Student: A phenylalanine on one of the target's helices marks this site, with two binder helices gathered around its ring. The target is the Antitoxin Xre/MbcA/ParS-like toxin-binding domain-containing protein from Paenibacillus.

Target sequence: MELDVFLKAYKEENWKDYLEFCRGANVDYKTQLGEITLPEDIAVVLCYRFGENEATKWLHKQVPALGNIQPKELLSNERGQNILRAVLMRLPD

Starting minibinder, 66 residues: SSDEDFTEDDLKFFEDLKKEYDAPPELIDFLKKAVKKHGGTPESRKSIEKIPKIKLELPKVIPLPQ

A model of the two together, with the target as the first chain:
Amino acid sequence: MELDVFLKAYKEENWKDYLEFCRGANVDYKTQLGEITLPEDIAVVLCYRFGENEATKWLHKQVPALGNIQPKELLSNERGQNILRAVLMRLPD
Amino acid sequence: SSDEDFTEDDLKFFEDLKKEYDAPPELIDFLKKAVKKHGGTPESRKSIEKIPKIKLELPKVIPLPQ
């Protein structure tokens, strides 16, 4: 169920393509959203999907699709960051 | 406003993706927003056409019961 299935499905080449897709829209982004510091690639994609204000809110929500964790909890290590990358690519639209 | 005006090439692009990937309406709507956000150019379509495969290779974001 779990976040491990996202990690197993994560492919760096797909993330690179998705990141280029998001960069193509030339959307404003910030790597600092309140108290949260994001890797630049994650910031670009997150802000593409949500915009800066809604991105901050989403990072603090307990998200039922993720087992009611806050997405910001995934930022603490590289494995969590790759899970977050996979989740961002798969978010419902 | 012309938010819903797509070129014939755009409409064919969406229909081909819908047919090729059995893409659900939500994904098609996401891609339509992406075309508008990226400016509706042939160059932007190249990056956009990769997205259905990427999304379909990932598990759906489905909450656990309880």
């Amino acid at each position: 169920m779990e976040l491990d299935v996202f990690l197993k499905a994560y492919k760096e080449e797909n993330w690179k393509d998705y990141l280029e897709f998001c960069r193509g829209a030339n959307v404003d982004y910030k790597t600092q959203l309140g108290e949260i510091t994001l890797p630049e690639d994650i910031a670009v994609v997150l802000c593409y999907r949500f915009g800066e204000n809604e991105a901050t809110k989403w990072l603090h929500k307990q998200v039922p699709a993720l087992g009611n964790i806050q997405p910001k909890e995934l930022l603490s290590n590289e494995r969590g960051q790759n899970i977050l990358r996979a989740v961002l690519m798969r978010l419902p639209d | 406003s012309s938010d819903e005006d797509f070129t014939e090439d755009d409409l064919k692009f969406f229909e081909d993706l819908k047919k090729e990937y059995d893409a659900p309406p939500e994904l098609i709507d996401f891609l339509k927003k992406a075309v508008k956000k990226h400016g509706g150019t042939p160059e932007s379509r190249k990056s956009i056409e990769k997205i259905p495969k990427i999304k379909l290779e990932l598990p759906k974001v489905i909450p656990l019961p309880q």

How should I read the results?

Tutor: Every structure and outcome here is computed, and nothing is measured. Each round alters the best design so far, called the reference, and is compared with it.

Student: What does L58H+P63E+L64A do?

Tutor: It ranks far lower. In the binder's third helix, Leu58 rests against the target's Ala9, Met89 and Arg90, while loop residues Pro63 and Leu64 make little contact. The variant cannot be placed reliably. A polar histidine may suit that largely nonpolar patch poorly, but the changes are not separated.

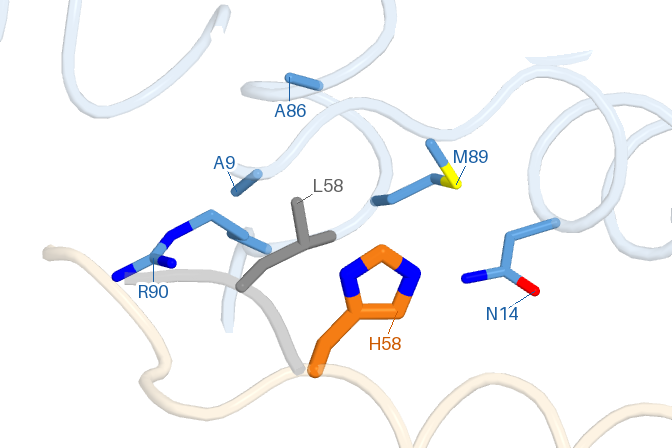
L58H beside the target's Ala9, Met89 and Arg90, with the old side chain gray, the new one orange and target residues blue. In every panel, a dashed line is a polar contact in that particular model; some don't hold up in repeat predictions, and the text doesn't count them.

Student: And E57Y?

Tutor: It is far inferior by the score. The binder's Glu57 forms a salt bridge to the target's Lys11 and a hydrogen bond to its Asn14. With tyrosine, no dependable binding arrangement emerges, perhaps because a bulky neutral ring cannot replace the charge pair.

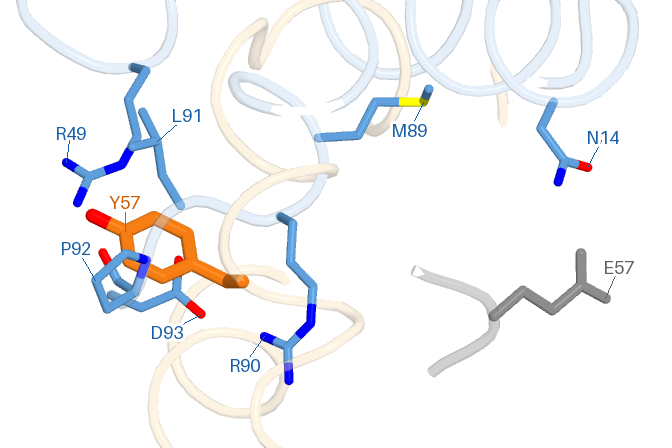
E57Y laid onto the earlier design's pose, with the target's Asn14, Met89 and Arg90.

Student: What about K55R?

Tutor: The ranking hardly moves, so the reference stays. The binder's Lys55 hydrogen-bonds to the target backbone at Met89 and Leu91 and pairs with Asp93. Arginine keeps the Leu91 bond, loses the salt bridge and sits near the target's positive Arg49 and Arg90. Added packing against Arg90 may compensate.

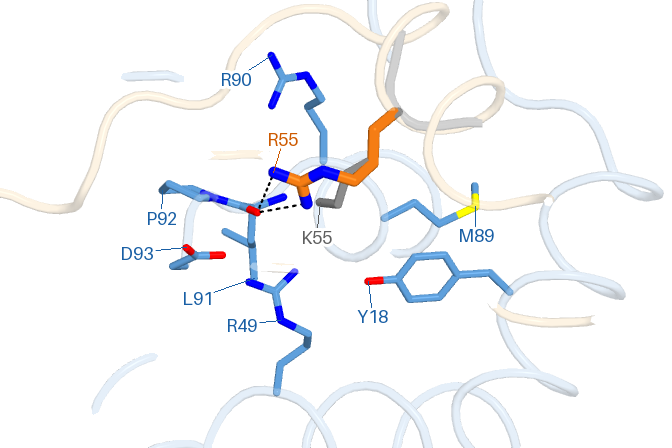
K55R among the target's Arg49, Met89, Arg90, Leu91 and Asp93.

Student: How does K37L+S47T+P59W fare?

Tutor: It ranks higher and becomes the reference. In the binder's second helix, Leu37 gives up lysine's hydrogen bond to the target's Tyr48 backbone and adds contact with Val27. Thr47 reaches the target's Glu20 as well as Phe21. Where Pro59 lay against the target's Val5 and Phe6, Trp59 leans on Arg90 and hydrogen-bonds to its backbone. The whole binder shifts, and its Lys33 pairs with the target's Asp93. No single change can take the credit.

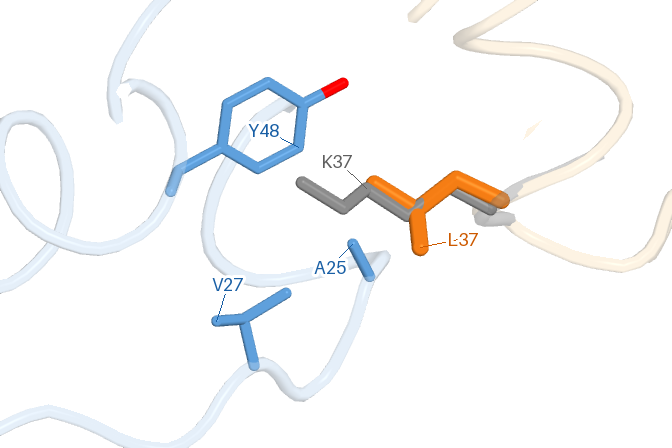
K37L beside the target's Ala25, Val27 and Tyr48.

Student: What comes of I51F+E57Q+Q66V?

Tutor: It is predicted to diminish binding greatly. Phe51 keeps isoleucine's contacts with the target's Tyr18 and Phe21 and adds Asp17. At the binder's tip, Val66 settles against the target's Phe6, Val87, Arg90 and Leu91, whereas glutamine only grazed Pro92. Gln57, however, loses the target's Lys11 and Asn14. The missing charge is a plausible cause, given E57Y, though the other changes may contribute.

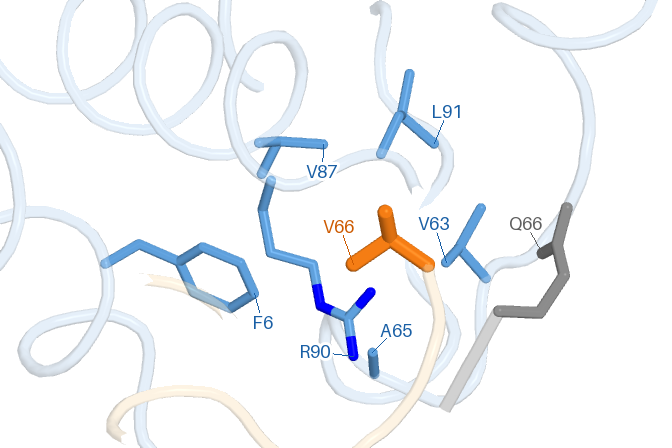
Q66V, with the old binder laid onto the new pose, near the target's Phe6, Val87, Arg90 and Leu91.

Student: And I62L?

Tutor: It scores about level and is not kept. In the binder's tail loop, Ile62 touches the target's Val5, Phe6 and Arg90, with a backbone hydrogen bond to Arg90. Leucine preserves all this and adds Ala9, so either shape seems to fit.

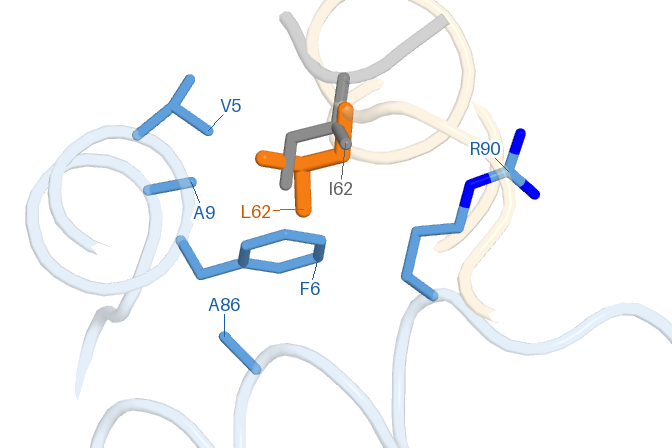
I62L against the target's Val5, Phe6, Ala9 and Arg90.

Student: What happens with L58F+I62V+L64M?

Tutor: That design ranks much lower. Phe58 retains leucine's partners and adds the target's Ala86, and Val62 retains isoleucine's. Met64 merely brushes the target's Arg90, whereas Leu64 hydrogen-bonded to it through the backbone and touched Phe6 and Ala65. A loosened tail or a crowding ring could be responsible.

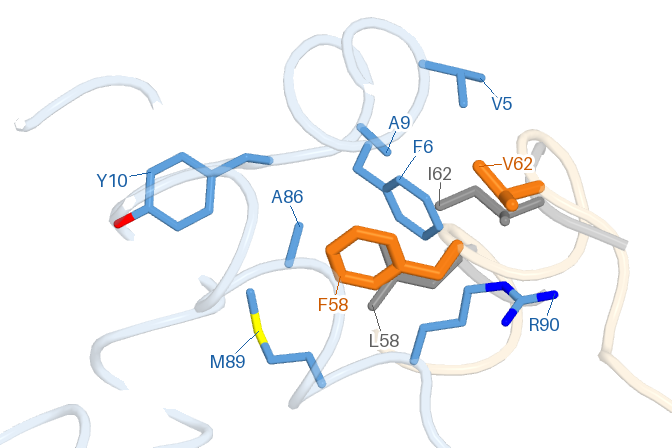
L58F+I62V with the target's Val5, Phe6, Ala9, Ala86, Met89 and Arg90.

Student: What does F30M do?

Tutor: Predicted binding is essentially unchanged, and Phe30 stays. This second-helix residue touches the target's Phe21 and Asp93, while methionine reaches only Asp93. The binder's Lys33 loses its salt bridge, but its His38 gains a hydrogen bond to the target's Phe21 backbone, possibly offsetting the losses.

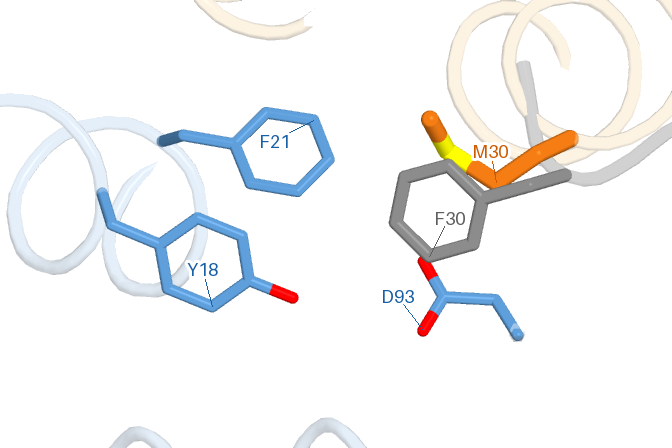
F30M near the target's Tyr18, Phe21 and Asp93.

Student: And F30L+I48L+E57K?

Tutor: By the score, it is far inferior. Leu30 loses the target's Phe21, while the binder's Leu48 still touches that ring. Lys57 abandons the target's Lys11 and Asn14. Putting a positive charge where glutamate paired with a lysine probably hurts, although this round does not isolate it.

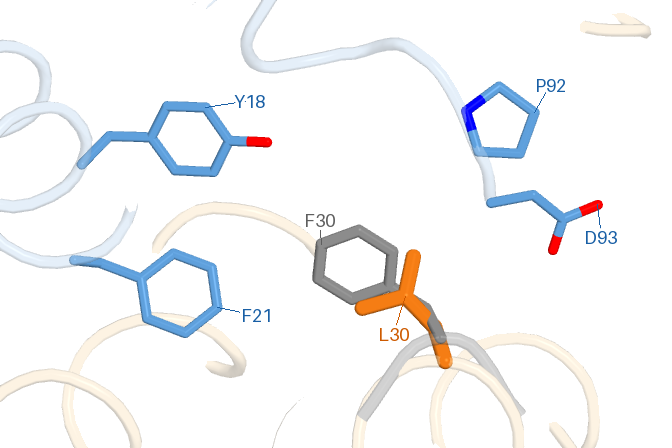
F30L with the target's Tyr18, Phe21, Pro92 and Asp93.

Student: How about F30M+L37N+E43M?

Tutor: It falls far lower in the ranking. Asn37 loses leucine's contacts with the target's Ala25, Val27 and Tyr48. Met43, unlike glutamate, reaches the target's Phe21 and Gly24, but the binder's Ile48 leaves Phe21 and its His38 stops hydrogen-bonding to Tyr48. Since F30M alone is neutral, suspicion falls on the short polar asparagine, the intruding Met43 or the combination.

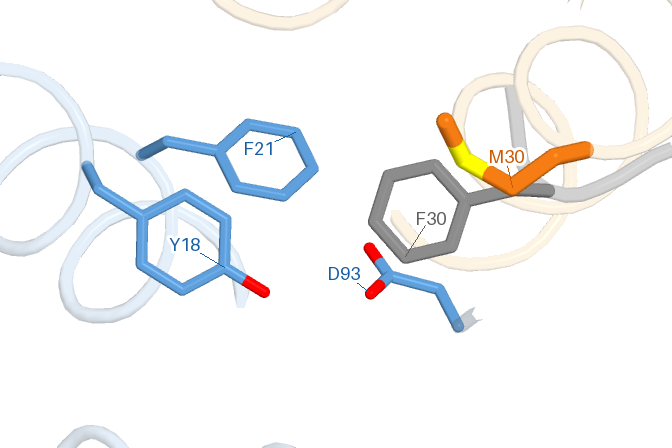
F30M alongside the target's Tyr18, Phe21 and Asp93.

Student: What about L37K?

Tutor: It is superior by the score and becomes the reference. The restored lysine gives up the target's Val27 but regains the hydrogen bond to its Tyr48 backbone. Lysine probably suits this spot because its carbon chain lies along Ala25 and Tyr48 while its tip donates that bond. Only S47T+P59W now differs from the start, so that pair carries the earlier gain.

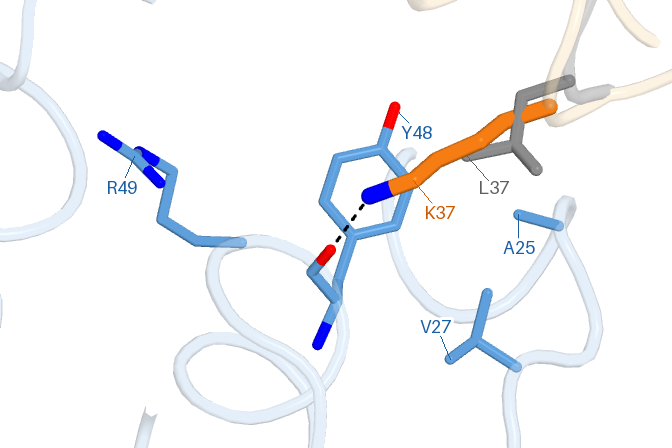
L37K beside the target's Ala25, Val27, Tyr48 and Arg49.

Student: And V61K?

Tutor: It roughly ties, leaving the reference in place. The binder's Val61 only skims the target's Val5 and Ala9. Lysine contacts Ala9 more fully but approaches the target's like-charged Lys11, and the binder's Glu57 loses its bond to Asn14. These effects may cancel.

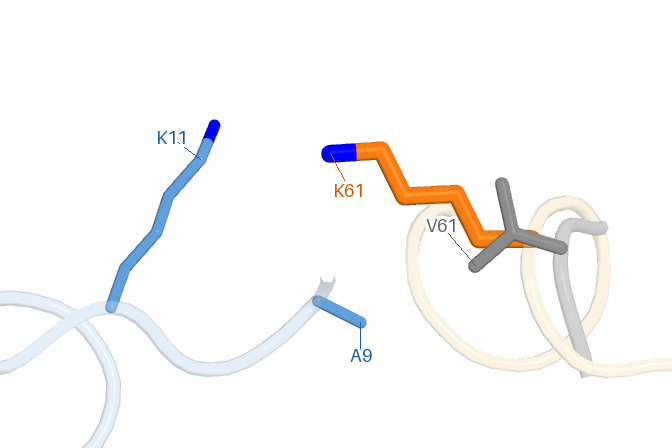
V61K near the target's Ala9 and Lys11.

Student: What does I48L do alone?

Tutor: It ranks lower. Both side chains touch the target's Phe21. The binder's His38 loses its bond to the Phe21 backbone, while its Lys50 gains a salt bridge to the target's Asp17. Isoleucine's branching may fit the ring better, but the contacts do not settle it.

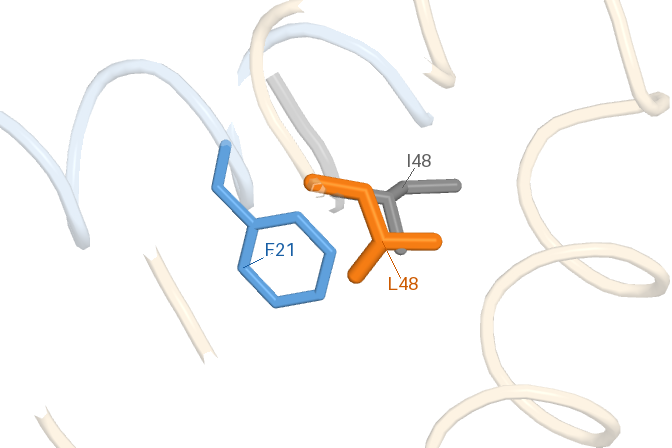
I48L against the target's Phe21.

Student: How does E26N+H38F+K55H fare?

Tutor: The combination is predicted to diminish binding sharply. Asn26 makes new contacts with the target's Leu91 and Pro92. Phe38 stays against the target's Phe21 but cannot form histidine's hydrogen bonds to that residue and Tyr48. His55 keeps lysine's bonds to the target backbone but loses the one to Tyr18. The lost polar contacts may outweigh the additions.

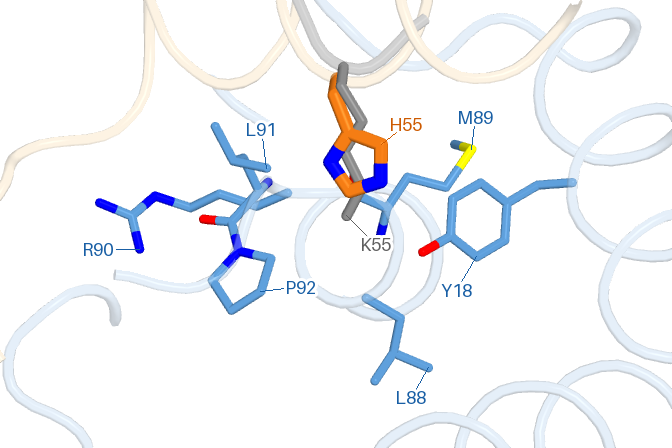
K55H among the target's Tyr18, Met89 and Leu91.

Student: And L58E?

Tutor: It is much inferior by the score. Leucine's contacts with the target's Ala9, Met89 and Arg90 give way to a complex too uncertain to interpret. Burying a carboxylate is probably costly even near an arginine. This fits the round containing L58H, suggesting that the patch prefers a nonpolar partner.

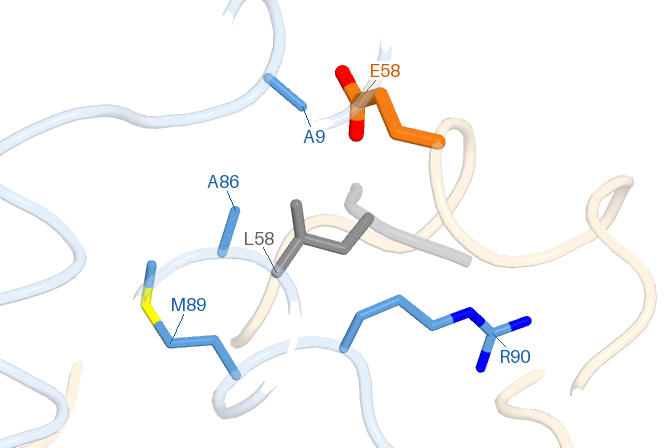
L58E laid onto the earlier design's pose, with the target's Ala9, Ala86, Met89 and Arg90.

Student: What about P52F?

Tutor: It is predicted to boost binding and becomes the reference. Neither residue makes lasting contact with the target, so direct contacts do not explain it. Proline lacks the backbone NH that a helix uses for hydrogen bonding, and replacing it may steady the binder's third helix. Nearby, Lys50 and Ile51 gain contacts with the target's Asp17, though the binder's Phe30 and His38 shed some of theirs.

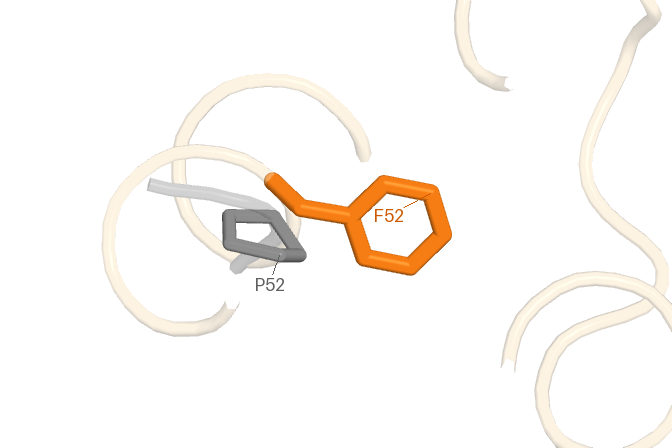
P52F, with no target residue close enough to be drawn.

Student: Which design is best overall?

Tutor: The one carrying S47T+P52F+P59W, which ranks far higher than the start and has a confidently predicted interface.

Final sequence: SSDEDFTEDDLKFFEDLKKEYDAPPELIDFLKKAVKKHGGTPESRKTIEKIFKIKLELWKVIPLPQ

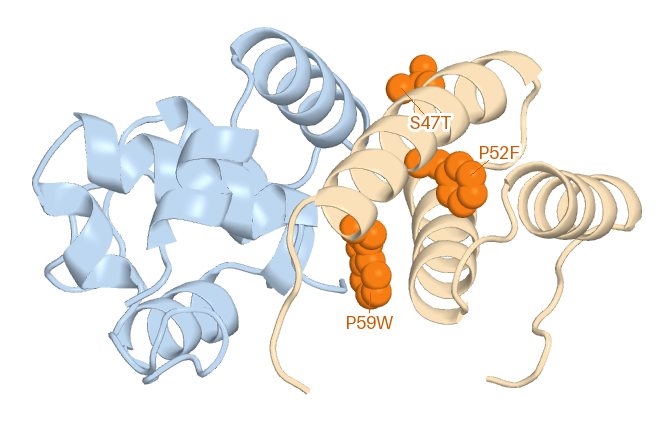
The final complex, target pale blue and binder pale orange, with the side chains of S47T+P52F+P59W as orange spheres.

Student: So what does this target want from a binder?

Tutor: The predictions favor covering the target's Phe21 with the binder's Phe30, His38, Thr47 and Ile51, and keeping isoleucine at binder position 48. Beside the target's Tyr48, they favor side chains that both pack and hydrogen-bond, as Lys37 and His38 do. Around the target's Phe6, Met89 and Arg90, they favor hydrophobic Leu58, Trp59, Ile62 and Leu64, though Trp59 and Thr47 are supported only as a pair. The binder's Lys50 and Lys55 complement the target's Asp17 and Asp93, and phenylalanine is preferred to proline at binder position 52.

F30M, K55R, V61K and I62L are tolerated without gain. The predictions argue against a polar or charged residue at binder position 58, and against replacing Glu57: every design lacking it ranks far lower, even though it is not among the final model's contacts. They also discourage trading established polar contacts for extra hydrophobic ones.